The target is the reductase component of an actinomycete 3-hydroxy-9,10-secoandrosta-1,3,5(10)-triene-9,17-dione monooxygenase. Its site is a patch of strands carrying nonpolar and charged side chains, bordered by loops and part of a helix. All structures and binding changes come from computational prediction, not laboratory measurement.

Target sequence: MLRQIQPVEASEFRSVMRGFATGVTVAAADSGDGPTGTTMNSFTSVSLEPPLVLFCIGCGSRTWPVVERAGCFAVSFLCADQEPLARRFAAPGVDRFAGQEVVTAATGSPVLAEAAGFVDCRMVDAAELGDHRVVVGLVVAAGCLRDAKPLVFADGGYGSV

Starting 87-residue minibinder: GNASAENEERKRQGYLEVIDYLLERLQKFIDAPSGAHSEADVAEARRLYAELQEMKAELQAGPLTPEKVEEVYALNREVIAFLIAQR

The two are predicted to dock like this:
């Protein structure tokens, strides 16, 4: 008898996913009480027309409630020299934006001024799927800020190209 | 207080901006030269246009409840899927 197909175990899935290299970003929003943001490696473009992006954020993230309340967000693309910043925006119990230069474009969402580039978005959709939420944005402003090599995440660690 | 009301108003304006963008995209589709799109697709674009106009009016007239936000997302998703399928 043929076996029924089973999903992989979470540990096997995580292990295999270490081999998938990604860029590193900070998604951030400000609902009126100051900027909030988190490091993520799940950012991708979705469409050119309309200009759409997405990211996935953990359902327990303290950043999601701020994004949801703001209805908008920005995503900053980190440079190779910004591994400390990537670690800072992933760490609990710190004021992540303290000492960081922030700029804004169209939505008022916080952009890290020293990032390589950014997209600034109106939220058009959000859906809870498993232990994460997929968040879709319409890009209403974007820019390149520094000509620098990107920060890369692979094999459980940071690098560059 | 005033901060909460100001946040809701900014969020409402953001949703209205997205709707206005989608309305413009559908209008361009509808106004395309004769024969550019099928009659069925033009009819669907007109239907989605009307639904977005109704949603816009609802957002302007009433509170921005979680249920209303989910309705906005669902309509946005439907319109975006239509526009992408027509590329």
């Amino acid at each position: 008898m043929l076996r029924q197909i089973q999903p992989v175990e979470a540990s096997e899935f995580r292990s295999v996913m270490r081999g998938f290299a990604t860029g590193v970003t900070v998604a951030a929003a400000d609902s009126g009480d100051g900027p909030t943001g988190t490091t993520m490696n799940s950012f991708t473009s979705v469409s050119l027309e309309p200009p759409l992006v997405l990211f996935c954020i953990g359902c327990g993230s303290r950043t999601w409630p701020v994004v949801e309340r703001a209805g908008c967000f920005a995503v900053s693309f980190l440079c190779a020299d910004q591994e400390p910043l990537a670690r800072r925006f992933a760490a609990p119990g710190v004021d992540r934006f303290a000492g960081q230069e922030v700029v804004t474009a169209a939505t008022g969402s916080p952009v890290l001024a020293e990032a390589a580039g950014f997209v600034d978005c109106r939220m058009v959709d959000a859906a809870e799927l498993g232990d994460h939420r997929v968040v879709v944005g319409l890009v209403v402003a974007a820019g390149c800020l520094r000509d620098a090599k990107p920060l890369v995440f692979a094999d459980g660690g940071y690098g560059s190209v | 207080g005033n901060a909460s009301a100001e946040n809701e108003e900014r969020k409402r304006q953001g949703y209205l901006e997205v709707i206005d963008y989608l309305l413009e995209r559908l209008q361009k589709f509808i106004d395309a030269p004769s024969g550019a799109h099928s009659e069925a697709d033009v009819a669907e674009a007109r239907r989605l246009y009307a639904e977005l106009q109704e949603m816009k009016a609802e957002l302007q007239a009433g509170p921005l409840t979680p249920e209303k936000v989910e309705e906005v997302y669902a309509l946005n998703r439907e319109v975006i899927a239509f526009l992408i399928a027509q590329r």

Initially, the binder's first helix lays Val18 and Tyr21 against target Pro50, Arg122, Val124 and Leu138, while its third helix meets target Pro50, Leu52, Val124 and Asp125. Each step mutates the working design, the best binder so far.

The first step puts tryptophan in place of Leu22, in the first helix, and interaction with the target is predicted to be favoured. Leucine makes no lasting contact, whereas the larger indole reaches target Pro50, probably helping by covering its nonpolar ring. Binder Val18 also gains contact with target Leu138. The mutation is kept.

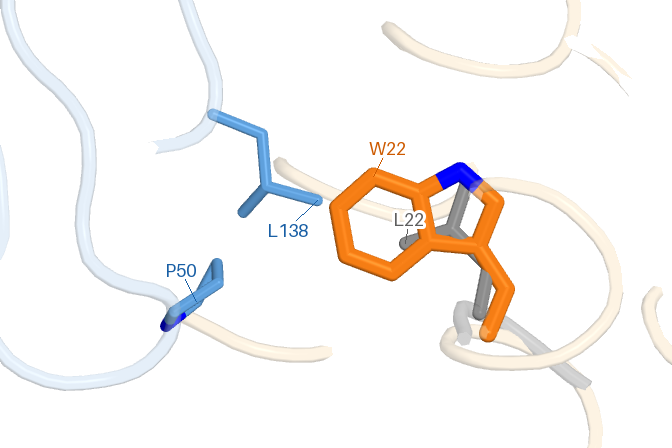
Tryptophan (orange) in place of Leu22 (gray), with target Pro50 and Leu138 (blue). Throughout, dashed lines are the polar contacts of just the one model drawn; some don't hold up in repeat predictions, and the text doesn't count them.

With leucine in place of Trp22 and glutamine in place of nearby Arg25, the binder is expected to grip far more loosely than the working design. Neither new residue engages the target, so the packing on target Pro50 goes, along with arginine's faint contact with that loop. The first step implicates the lost tryptophan, although glutamine may add to the cost. Both mutations are dropped.

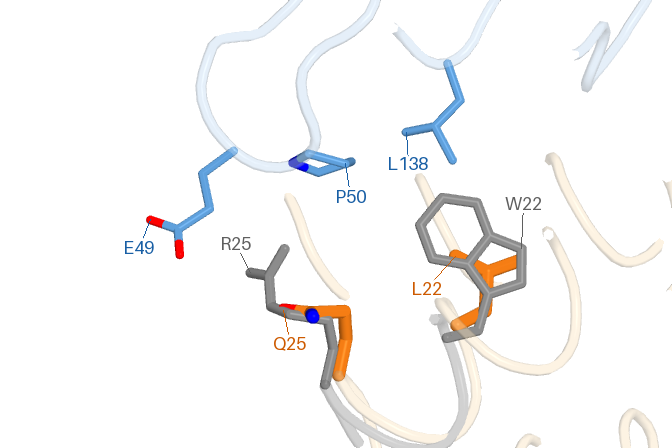
Leucine in place of Trp22 and glutamine in place of Arg25, with target Glu49, Pro50 and Leu138.

Threonine in place of Ala3, in the opening loop, and phenylalanine in place of Tyr73, in the third helix, give a predicted affinity gain. Position 3 stays unengaged, while phenylalanine keeps target Val124 and Asp125 and adds Met123. A ring without the hydroxyl may settle better against this strand, but its effect is not isolated. Both mutations carry forward.

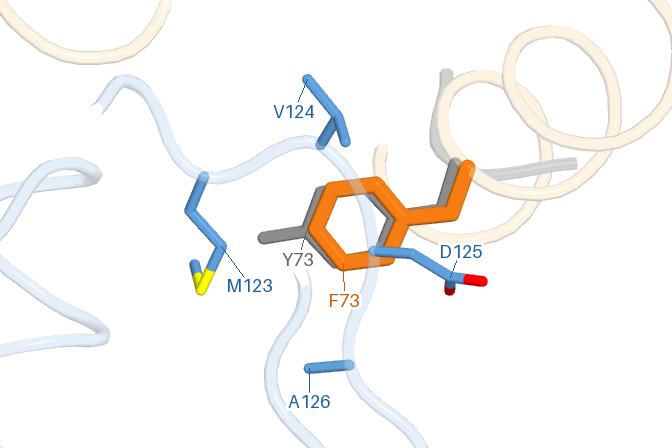
Phenylalanine in place of Tyr73, with target Met123 through Ala126.

The binder with phenylalanine in place of Lys11, valine in place of Phe73 and alanine in place of Leu83 is predicted to underperform the working design by a wide margin. In the first helix, Phe11 touches target Ser31, Arg69 and Ala70 but cannot reproduce lysine's salt bridge and backbone hydrogen bond to target Glu68. The small Val73 retains only target Asp125, and position 83 remains peripheral. Either loss could matter, and the set is discarded.

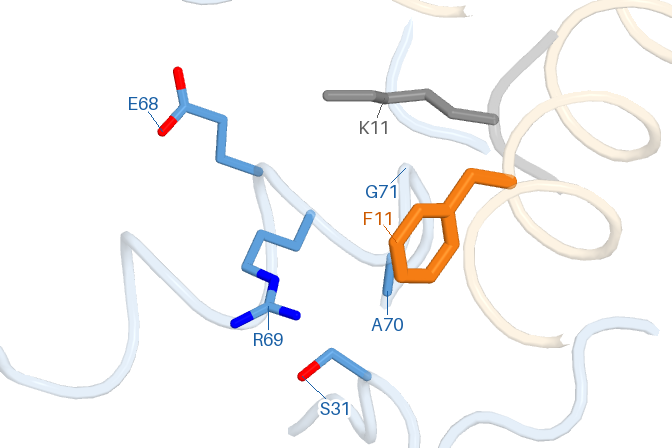
Phenylalanine in place of Lys11, with target Ser31 and Glu68 through Gly71.

With leucine in place of Ile80 and histidine in place of Ile84, both in the third helix, the modelled interaction is strongly disfavoured. Leu80 keeps target Leu52 and adds Pro50, while His84 gives up only glancing contacts around target Glu49. These small shifts do not readily explain so large a decline. Both isoleucines stay.

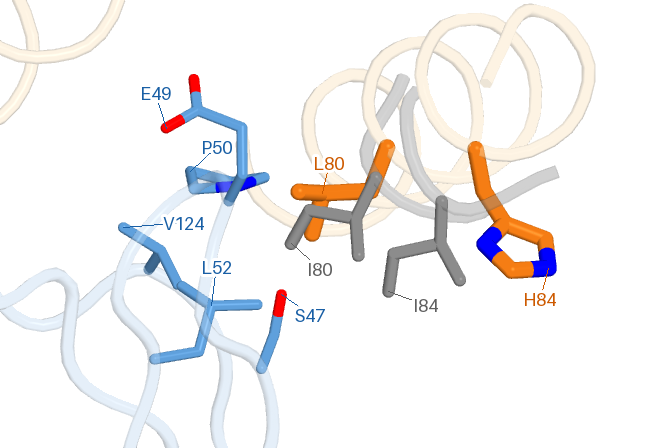
Leucine in place of Ile80 and histidine in place of Ile84, with target Glu49, Pro50 and Leu52.

Once isoleucine is in place of Tyr21, threonine in place of Arg77 and lysine in place of Arg87, the predicted grip is looser. Ile21 holds target Leu138 but loses Pro50, and Thr77 trades a salt bridge and packing with target Asp125 for a hydrogen bond. The terminal residue stays free. Shorter reach and lost charge pairing are plausible causes, and none of the mutations is kept.

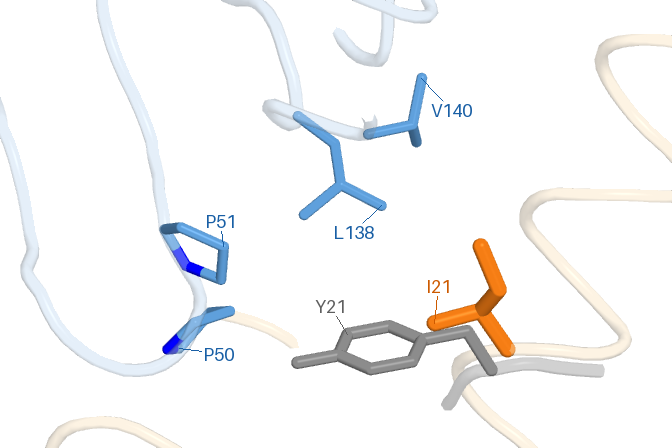
Isoleucine in place of Tyr21, with target Pro50, Pro51, Leu138 and Val140.

Aspartate in place of Ser4, early in the first helix, leaves predicted affinity about level. Neither side chain holds a contact with the target, which probably explains the indifference. Serine stays.

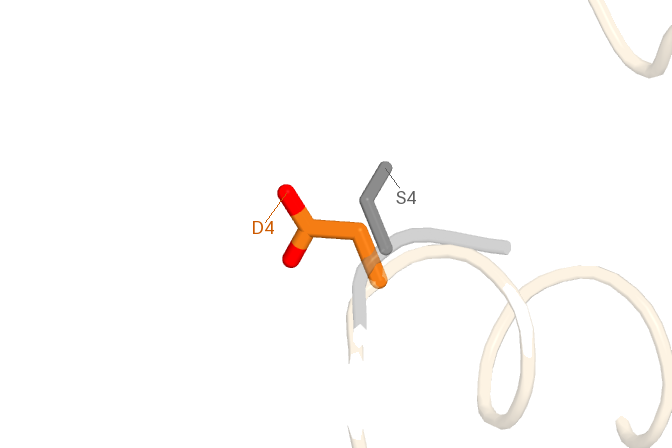
Aspartate in place of Ser4, with no target residue near enough to draw.

The binder with arginine in place of Lys11 and methionine in place of Tyr21 is expected to underperform the working design. Arg11 keeps the hydrogen bond to the backbone of target Glu68 but, despite its charge, loses the salt bridge. Met21 leaves target Pro50 and Leu138 for Val140. The two effects cannot be separated, and both mutations are dropped.

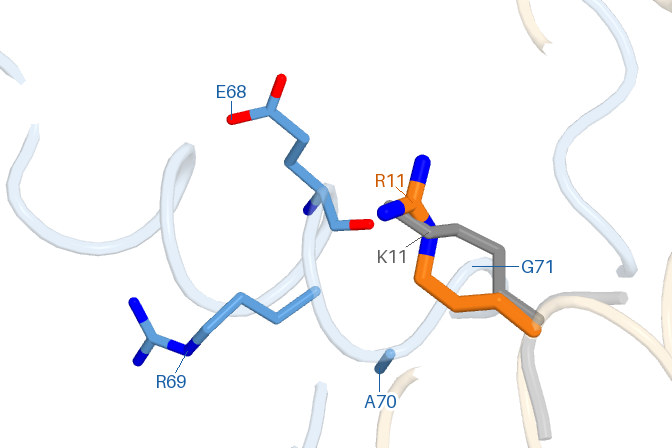
Arginine in place of Lys11, with target Glu68 through Gly71.

With alanine in place of Asn7, methionine in place of Tyr15 and asparagine in place of Arg87, the computed interaction is favoured. In the first helix, position 7 only grazes target Ser31 and Arg69 before and after, and position 15 loses a marginal contact with target Met123. Position 87 remains free. Binder Arg10 gains a hydrogen bond to the backbone of target Ser31, suggesting an indirect benefit that cannot be assigned to one mutation. All three carry forward.

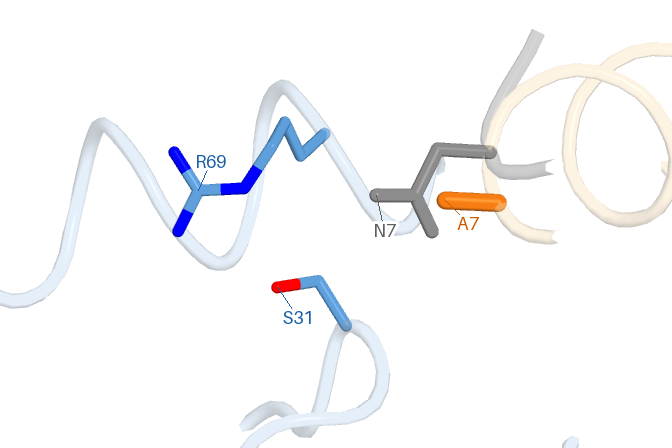
Alanine in place of Asn7, with target Ser31 and Arg69.

Once arginine is in place of Phe73 and leucine in place of Asn76, the binder is expected to grip far more loosely. In the working design, Phe73 lies along target Met123 to Asp125 and Asn76 hydrogen-bonds to the backbone of target Val124. The variant cannot be placed reliably, so disruption of this strand contact is only an inference. It is discarded.

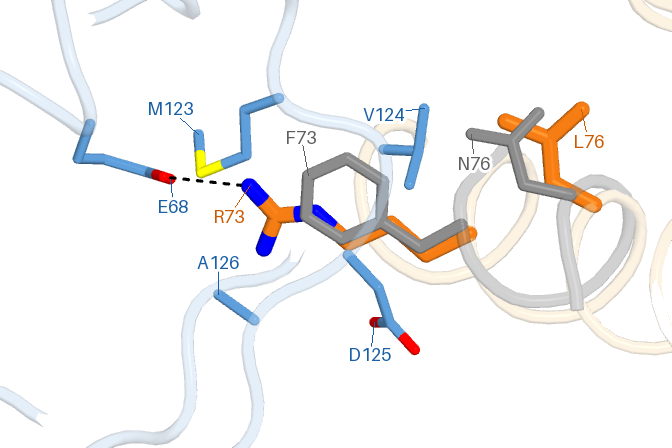
Arginine in place of Phe73 and leucine in place of Asn76, with target Met123 through Ala126.

The next step, methionine in place of Asn76 alone, gives a predicted affinity loss. Methionine still rests against target Val124 but has no amide to bond with its backbone. That hydrogen bond therefore appears valuable, consistent with the preceding leucine variant. Asparagine stays.

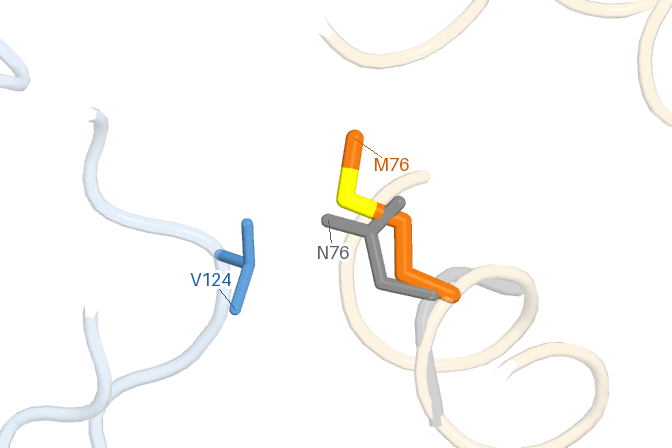
Methionine in place of Asn76, with target Val124.

The binder with tyrosine in place of Gly14, histidine in place of Arg25 and methionine in place of Phe73 is predicted to fall far short of the working design. From the first helix, Tyr14 reaches target Cys72, Arg122 and the Thr107 backbone. However, His25 loses the salt bridge that arginine by now makes with target Glu49, and Met73 loses target Met123. The added contacts apparently fail to compensate, and the set is dropped.

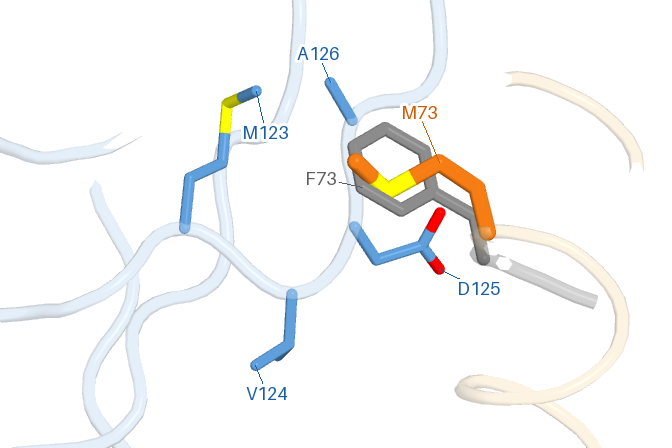
Methionine in place of Phe73, with target Met123 through Ala126.

With arginine in place of Glu17, lysine in place of Tyr21 and histidine in place of Arg77, the modelled interaction is strongly disfavoured. No dependable binding arrangement emerges. The original residues pair with target Arg122, cover Leu138 and pair with Asp125, respectively, so charge repulsion and lost complementarity are plausible explanations. None of the mutations is kept.

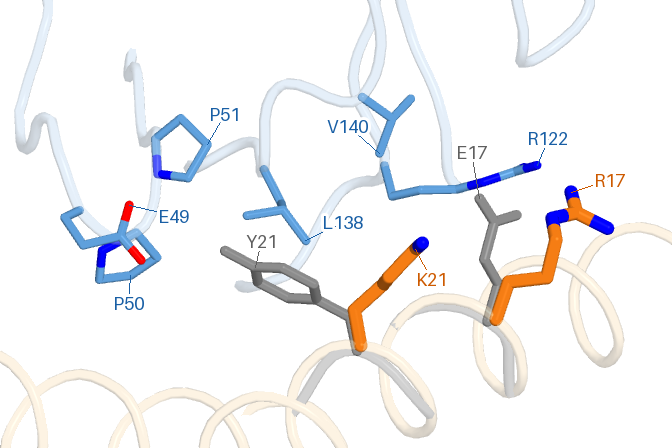
Lysine in place of Tyr21 and arginine in place of Glu17, overlaid on the working design's pose, with target Pro50, Arg122 and Leu138.

Once tyrosine is in place of Lys11, proline in place of Gly14 and aspartate in place of Glu17, the predicted grip is much looser. Asp17 preserves the salt bridge to target Arg122, but Tyr11 exchanges both polar links to target Glu68 for contact with Arg69. Pro14 touches target Gly71 yet may distort the first helix. The set is discarded.

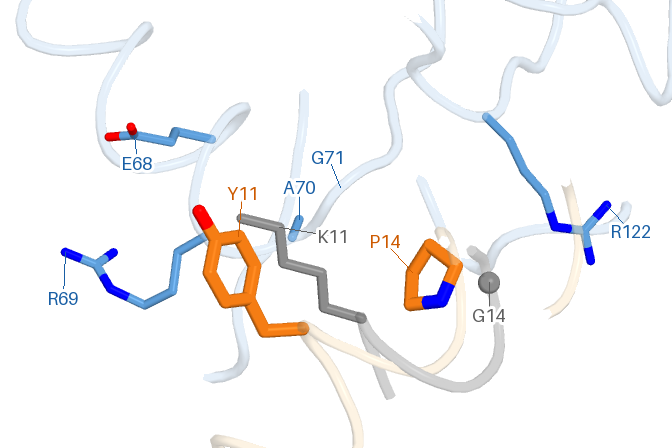
Tyrosine in place of Lys11 and proline in place of Gly14, with target Glu68 through Gly71 and Arg122.

Glutamine in place of Lys11 and glycine in place of Glu17 give a large predicted affinity loss. Gln11 still bonds to the backbone of target Glu68, but the salt bridges to target Glu68 and Arg122 both vanish. Their combined loss is a likely cause, and glycine may also loosen the helix. Neither mutation is kept.

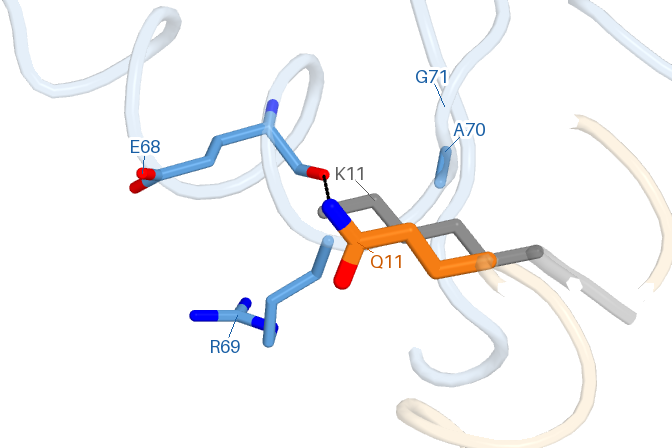
Glutamine in place of Lys11, with target Glu68 through Gly71.

The best design carries Thr3, Ala7, Met15, Trp22, Phe73 and Asn87. Its interface is confidently modelled, and it is predicted to bind far better than the starting design.

Final sequence: GNTSAEAEERKRQGMLEVIDYWLERLQKFIDAPSGAHSEADVAEARRLYAELQEMKAELQAGPLTPEKVEEVFALNREVIAFLIAQN

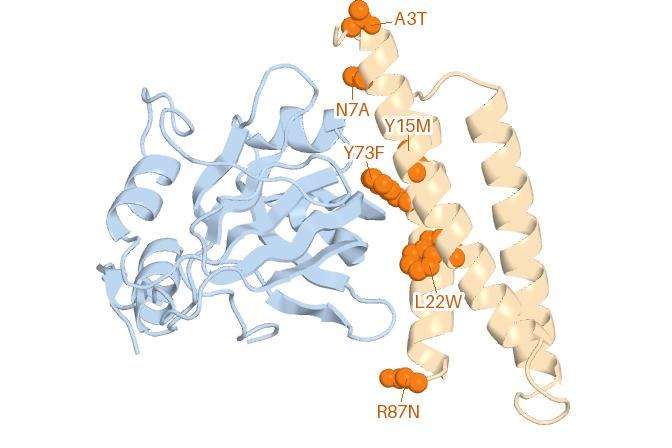
The final complex, with the target pale blue, the binder pale orange and side chains that differ from the start as orange spheres.

The predictions favour a binder with a nonpolar centre: Trp22 on target Pro50, Val18 and Tyr21 on target Leu138, Ile80 on target Leu52, and Phe73 along target Met123 to Asp125. They also favour an amide at binder position 76 to bond with the target Val124 backbone. Around this centre, binder Lys11, Glu17, Arg25 and Arg77 supply opposite charges to target Glu68, Arg122, Glu49 and Asp125, respectively. Support is clearest for Trp22 and Asn76, which single mutations isolate. The combined mutations argue against shrinking the interface's aromatic side chains, placing charge in its centre, or trading salt bridges for extra packing.